Q: The target is the sulfur carrier protein TusA from Vibrio cholerae serotype O1: MTFNPNIATHTLEAEGLRCPEPVMMVRKTIRTMLDGEVLLVTADDPSTTRDIPSFCRFMDHQLLGAQIDQLPYQYLIKKGLA

The starting antibody Fv, numbered sequentially along each chain, is: VH: QVQLVQSGAEVKKPGASVKVSCKASGYTSADANAHWVRQAPGQGLEWMGRIWLRSGHTKYAPRLQDRVTMTRDTSTSTVYMELSSLRSEDTAVYYCAREQFYESKFEMYWGQGTTVTVSS VL: DVVMTQSPLSLPVTLGQPASISCKSSQSLVYFPNYNALNWFQQRPGQSPRRLIYEASPRDSGVPDRFSGSGSGTDFTLKISRVEAEDVGVYYCMQDLDGIGTFGQGTRLEIK

Here is the predicted structure of the unmutated complex.
């Protein structure tokens, strides 16, 4: 799967934030979106490499891709129906 | 802390339906989901389905999807599981479980179980 | 249909010794690179189940660090570093790859 941040219609800048703030902001931002819209998250807290994928599964949102090989980390999240 | 209290034991005849309730109290999150899991006497756990409490969206075990309906009432923090066309093999303890995200951690709480007996 | 197979089905352990339980899935549980839809549950005698591990390795809230999960793809392991008397019970793995859950058949842990 090619990581293509250009498909995002929303962005969230979470660099400098630490657990639990990045995931809490992802949760709040997704609530403002329409189903099927895509959010690009930028973060640098190592906890996000687990917490964001886990949150997406918990809420039945789709994690379309993640770039975690280098800082800043980037996540593409498609809002699901849950 | 969250507590889940389920409705009382039920005795049913084959072909009837049963509806079990599970009420949450305590510090609850709106971004929760609930699972229903049953356990027949002497047997292991069987997952029945889940409901996302904010949306009401559901997913069911394929073997049960024609007979199970899960609903919720957000005003009372209660979830329901209804199983129709009961058979003797539906005799089991039925558990609800609530999964929620709180303070950056996932938590899971379980009800006490509800015994449903289906006998002719 | 995903089939979850646990081994052993019965596990007698000496108090204070380690225990290890295997769970194998009929298909890969990877939903994103390095992330697996695999959970572990404990059921003590006469009690409701309790989740120990989610996503193959992180512990659920309040779970002691003597419990650890590992594995990826189709092969997963739950380990207890030092078995205590309160650990007696049945342990289940469960997959929920598409949000639809499937339990393994269970592993009964007993103190010998």
């Amino acid at each position: 799967m090619t990581f293509n941040p250009n498909i995002a219609t929303h962005t969230l800048e979470a660099e400098g934030l630490r657990c639990p703030e990045p995931v809490m902001m992802v949760r709040k931002t997704i609530r403002t979106m329409l189903d099927g819209e895509v959010l690009l998250v930028t973060a640098d807290d190592p906890s996000t490499t687990r917490d964001i994928p886990s949150f997406c599964r918990f809420m039945d949102h789709q994690l379309l891709g993640a770039q975690i090989d280098q800082l800043p980390y980037q996540y593409l999240i498609k809002k699901g129906l849950a | 802390q969250v507590q889940l209290v389920q409705s009382g034991a039920e005795v049913k005849k084959p072909g009837a339906s049963v509806k079990v309730s599970c009420k949450a109290s305590g510090y609850t999150s709106a971004d929760a989901n609930a699972h229903w899991v049953r356990q027949a006497p002497g047997q292991g756990l069987e997952w029945m389905g889940r409901i996302w409490l904010r949306s009401g969206h559901t997913k069911y075990a394929p073997r049960l999807q024609d007979r199970v309906t899960m609903t919720r009432d957000t005003s009372t923090s209660t979830v329901y599981m209804e199983l129709s066309s009961l058979r003797s093999e539906d005799t089991a303890v039925y558990y609800c479980a609530r999964e929620q995200f709180y303070e950056s951690k996932f938590e899971m709480y379980w009800g006490q179980g509800t015994t449903v007996t289906v006998s002719s | 249909d995903v089939v979850m197979t646990q081994s052993p089905l019965s596990l007698p352990v000496t108090l204070g010794q380690p225990a290890s339980i295997s769970c194998k899935s009929s298909q890969s549980l990877v939903y994103f690179p390095n992330y697996n839809a695999l959970n572990w549950f404990q059921q003590r005698p006469g009690q409701s189940p309790r989740r120990l591990i989610y996503e193959a390795s992180p512990r659920d809230s309040g779970v002691p660090d003597r419990f650890s999960g590992s594995g990826s793809g189709t092969d997963f392991t739950l380990k207890i570093s030092r078995v205590e008397a309160e650990d007696v019970g049945v342990y289940y793995c469960m997959q929920d790859l598409d949000g639809i859950g499937t339990f393994g058949q269970g592993t009964r842990l007993e103190i010998k």

A: All structures and binding outcomes here are computed predictions, not measurements.

Q: Does swapping VH tryptophan 52 to isoleucine, VL tyrosine 31 to phenylalanine and VL proline 58 to isoleucine improve or worsen binding?

A: It greatly improves predicted binding, and this design becomes the template for further swaps. VH Ile52 gives up a hydrogen bond to target Phe58's backbone but lies against target Met59 and Asp60. VL Phe31 adds target Pro53 to its Arg57 contact, while VL Ile58 stays against target Arg50. Better nonpolar fit may explain the gain, though no swap is isolated.

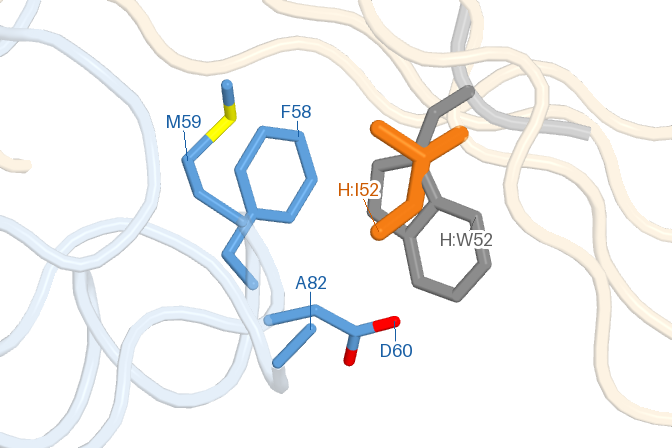
VH tryptophan 52 (gray) to isoleucine (orange), with target Phe58, Met59, Asp60 and Ala82 (blue). In every panel, a dashed line is a polar contact in that particular model; a bond that most other predictions lack is treated as absent in the text.

Q: Does swapping VH glutamate 103 to valine, VL alanine 37 to phenylalanine and VL isoleucine 58 to lysine weaken or strengthen binding?

A: It sharply weakens modelled binding, so the template stays. VL Lys58 pairs with target Asp51 but brings positive charge beside target Arg50. VL Phe37 presses against target Arg57, which loses contact with VL Phe31. Repulsion and crowding are both plausible.

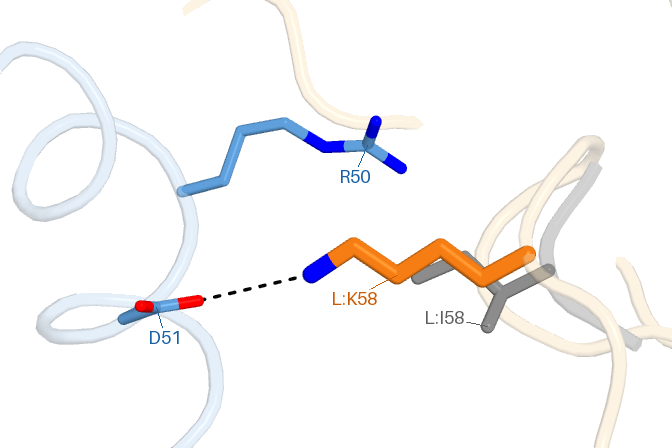
VL isoleucine 58 to lysine, with target Arg50 and Asp51.

Q: Is it favourable to swap VH lysine 59 to leucine, serine 104 to valine and phenylalanine 106 to isoleucine?

A: No, the prediction is unfavourable. VH Val104 touches more of the patch around target Pro20, but VH Ile106 loses target Ser54, and the salt bridge from VH Arg50 to target Asp60 disappears. The added packing apparently cannot compensate.

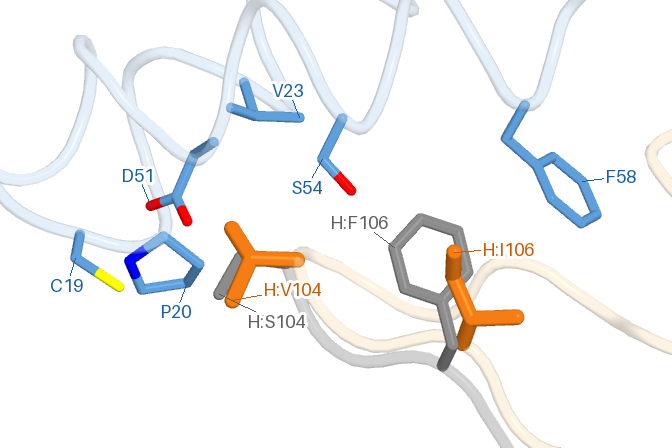
VH serine 104 to valine and phenylalanine 106 to isoleucine, with target Pro20, Ser54 and Phe58.

Q: Is binding better or worse with VH phenylalanine 106 to leucine, VL phenylalanine 31 to valine and VL alanine 37 to tryptophan?

A: Much worse, as modelled. VL Val31 no longer reaches target Pro53 or Arg57, and VH Leu106 loses target Ser54. VL Trp37 meets target Ser54 and Arg57, again placing bulk where alanine may leave useful room.

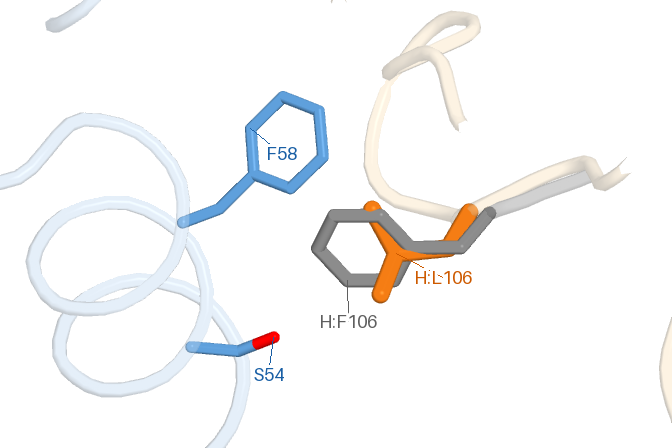
VH phenylalanine 106 to leucine, with target Ser54 and Phe58.

Q: Do VH arginine 54 to aspartate, glutamine 100 to glutamate and tyrosine 102 to aspartate weaken or strengthen binding?

A: They strengthen predicted binding slightly, and all three enter the template. VH Asp54 replaces a like-charge encounter with target Arg31 by a salt bridge. The other two make little or no contact, though added negative charge may suit this arginine-rich surface.

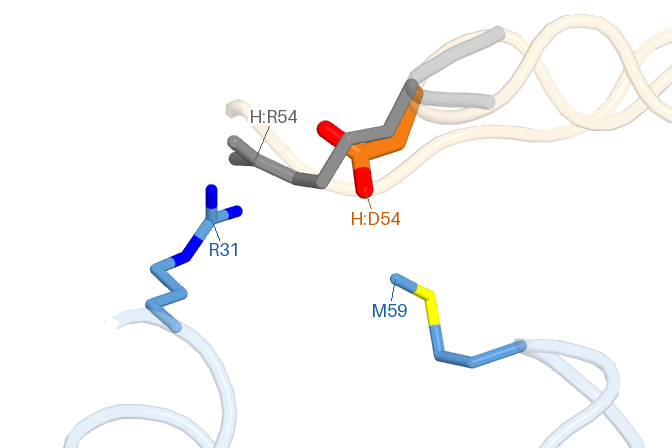
VH arginine 54 to aspartate, with target Arg31 and Met59.

Q: Are VH aspartate 31 to tyrosine, alanine 32 to phenylalanine and glutamate 103 to tryptophan favourable swaps?

A: No, they are predicted to be unfavourable. VH Tyr31 offers hydrogen bonds to target Arg27 and Arg31 in place of salt bridges, probably a poor trade. VH Phe32 only grazes target Phe58, while VH Trp103 adds target Met24.

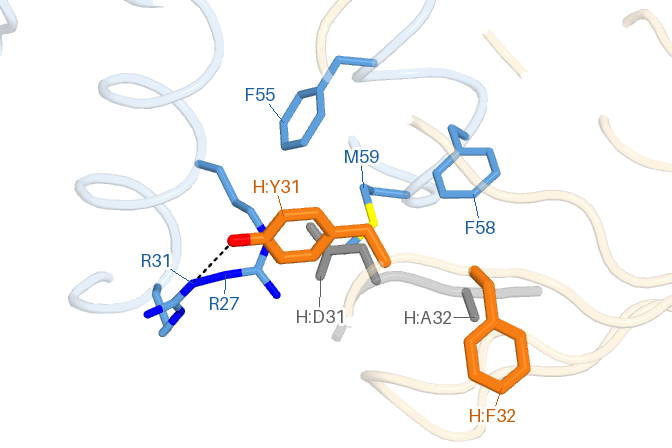
VH aspartate 31 to tyrosine and alanine 32 to phenylalanine, with target Arg27, Arg31 and Phe58.

Q: Can you tell me whether VL tyrosine 35 to leucine improves or worsens binding?

A: It improves computed binding and joins the template. Leucine gives up the hydrogen bond to target Thr49, keeps target Arg50 and gains target Pro53. This lone swap suggests that nonpolar contact with the proline ring is worth more than that bond.

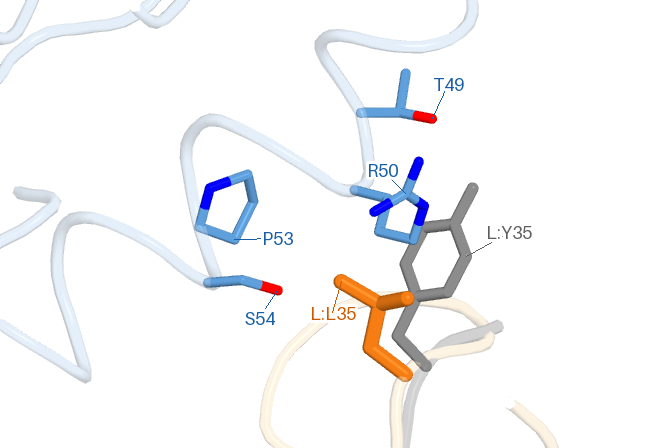
VL tyrosine 35 to leucine, with target Thr49, Arg50 and Pro53.

Q: Does VH glutamate 103 to leucine weaken or strengthen binding?

A: Neither; predicted binding is steady, and the template keeps glutamate. Both side chains rest on target Pro20, so charge seems unimportant here.

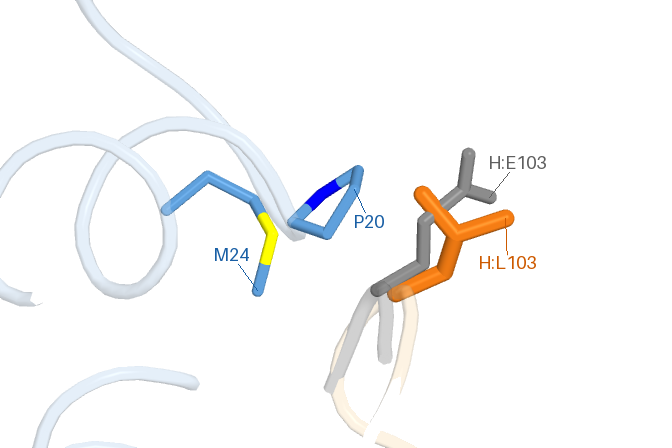
VH glutamate 103 to leucine, with target Pro20 and Met24.

Q: Would VH alanine 32 to tyrosine, VH aspartate 54 to tyrosine and VL isoleucine 58 to tryptophan be favourable?

A: They are neutral in the prediction and are not kept. VH Tyr54 adds packing against target Arg31, with which the current template's aspartate shows no salt bridge. The other two rings find no new partners.

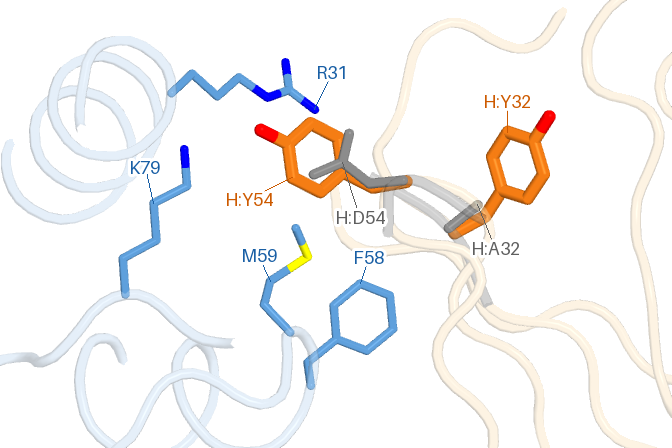
VH aspartate 54 to tyrosine and alanine 32 to tyrosine, with target Arg31, Phe58 and Met59.

Q: Do VH asparagine 33 to tyrosine, phenylalanine 101 to tyrosine and serine 104 to methionine improve or worsen binding?

A: They worsen modelled binding. The tyrosines add hydrogen bonds to target Asp60 and Arg27, but VH Met104 loses serine's bond to target Asp51 while spreading onto target Cys19 and Val23. As with valine earlier, a larger nonpolar residue may fit poorly there.

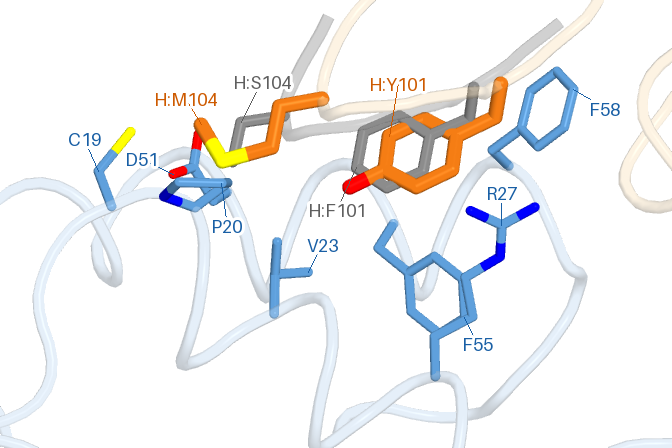
VH phenylalanine 101 to tyrosine and serine 104 to methionine, with target Val23, Arg27 and Asp51.

Q: Is binding weaker or stronger with VH asparagine 33 to leucine, histidine 57 to serine and phenylalanine 106 to isoleucine?

A: Neither; it is predicted to hold, and the template stands. VH Leu33 loses a hydrogen bond to target Phe58's backbone, and VH Ser57 loses target Leu81. Yet VH Leu33 and Ile106 both still touch target Phe58, which may suffice.

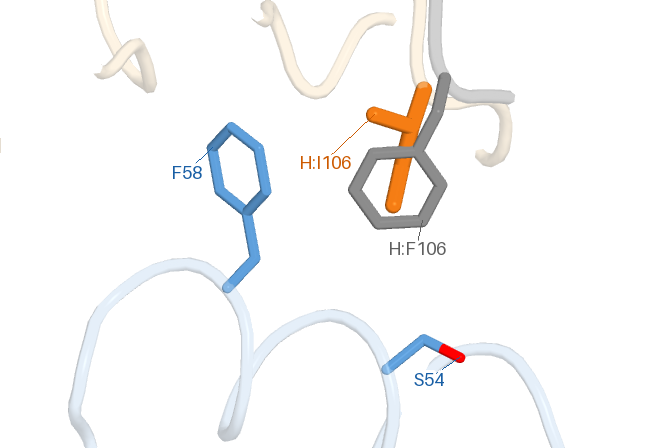
VH phenylalanine 106 to isoleucine, with target Ser54 and Phe58.

Q: Is a design with VH histidine 57 to serine, phenylalanine 106 to isoleucine and glutamate 107 to phenylalanine favourable?

A: As computed, it is neither favourable nor harmful, leaving the template unchanged. VH Ile106 again retains target Phe58 without Ser54, and neither residue at VH position 107 makes lasting contact.

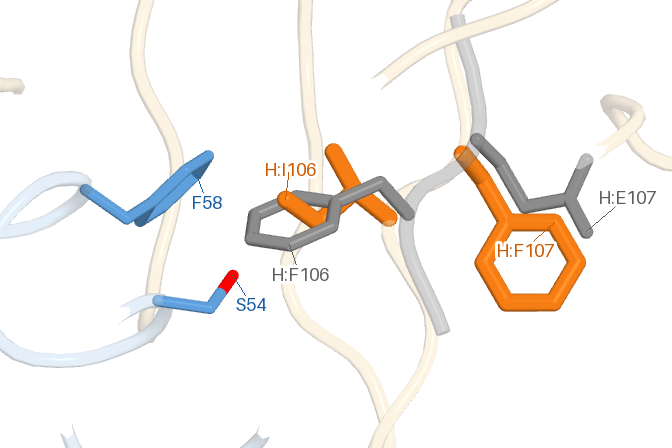
VH phenylalanine 106 to isoleucine and glutamate 107 to phenylalanine, with target Ser54 and Phe58.

Q: Do VH asparagine 33 to methionine, VL phenylalanine 31 to glutamine and VL leucine 35 to histidine improve or worsen binding?

A: They greatly worsen predicted binding. VL Gln31 and His35 form hydrogen bonds to target Arg57 and Thr49 respectively, but both leave target Pro53. VL Asp96 also loses its salt bridge and hydrogen bond to target Arg57. The new polar contacts seem poor substitutes.

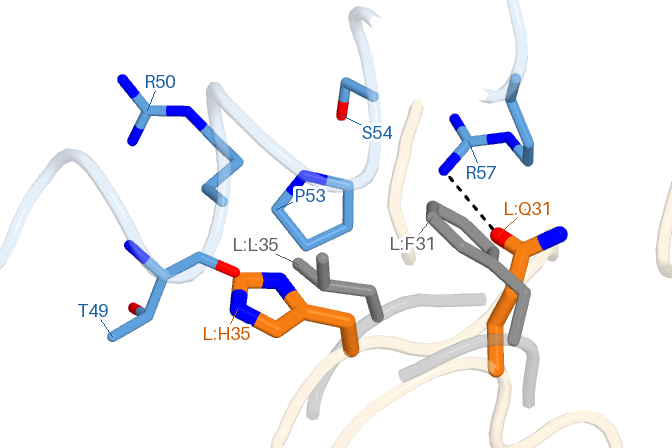
VL leucine 35 to histidine and phenylalanine 31 to glutamine, with target Thr49, Pro53 and Arg57.

Q: Does swapping VH asparagine 33 to valine, isoleucine 52 to arginine and phenylalanine 106 to isoleucine weaken or strengthen binding?

A: Neither; modelled binding is level, so the template remains. VH Val33 and Ile106 keep contact with target Phe58. VH Arg52 hydrogen-bonds to the backbone of target Met59 and Leu81, perhaps offsetting the bond lost with asparagine.

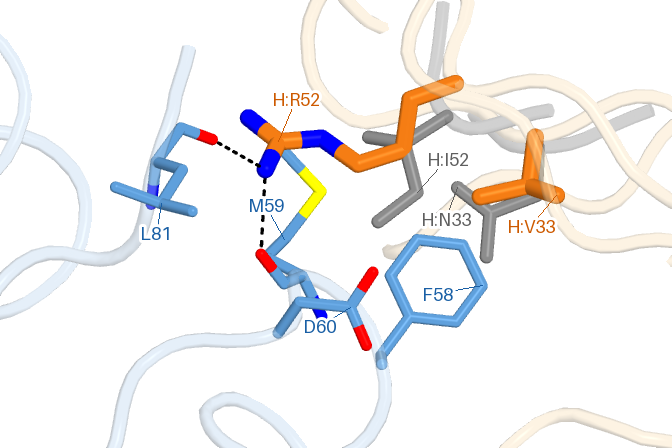
VH isoleucine 52 to arginine and asparagine 33 to valine, with target Phe58, Met59 and Leu81.

Q: Could you say whether VH aspartate 31 to glutamine, alanine 32 to tyrosine and isoleucine 52 to lysine are favourable?

A: They are predicted to be neutral and are not adopted. VH Lys52 stays against target Asp60. VH Gln31 loses both salt bridges but hydrogen-bonds to target Arg27 and, unlike tyrosine there, keeps target Met59. Lost charge alone therefore seems not to explain that earlier setback.

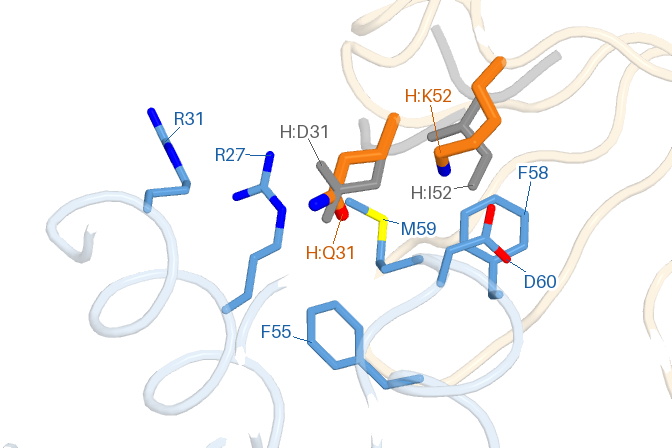
VH aspartate 31 to glutamine and isoleucine 52 to lysine, with target Arg27, Met59 and Asp60.

Q: Which design is best overall?

A: The template completed by VL tyrosine 35 to leucine, which is predicted to bind far better than the start. It also carries VH Ile52, Asp54, Glu100 and Asp102, and VL Phe31 and Ile58: VH: QVQLVQSGAEVKKPGASVKVSCKASGYTSADANAHWVRQAPGQGLEWMGRIILDSGHTKYAPRLQDRVTMTRDTSTSTVYMELSSLRSEDTAVYYCAREEFDESKFEMYWGQGTTVTVSS VL: DVVMTQSPLSLPVTLGQPASISCKSSQSLVFFPNLNALNWFQQRPGQSPRRLIYEASIRDSGVPDRFSGSGSGTDFTLKISRVEAEDVGVYYCMQDLDGIGTFGQGTRLEIK

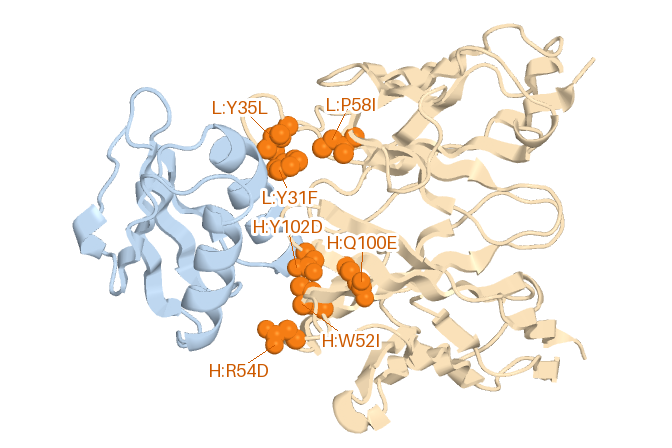
The final complex, with the target pale blue, the binder pale orange and changed side chains as orange spheres.

Q: What does this target want from a binder?

A: The predictions favour nonpolar cover for target Pro53 from VL Phe31 and Leu35, with VL Asp96 pairing with target Arg57 and VL Ile58 against target Arg50. Target Phe58 is surrounded by VH Asn33, Glu99, Phe101 and Phe106, with aliphatic replacements sometimes tolerated at VH 33 and 106. Nearby, VH Ile52 covers target Met59, VH Arg50 pairs with target Asp60, and acidic residues at VH 31 and 54 suit target Arg27 and Arg31 without appearing essential.

Judging from combined swaps, the predictions favour keeping VH Ser104 and VL Ala37 small, and avoiding lysine at VL 58, tyrosine at VH 31, and side chains at VL 31 or 35 that abandon target Pro53.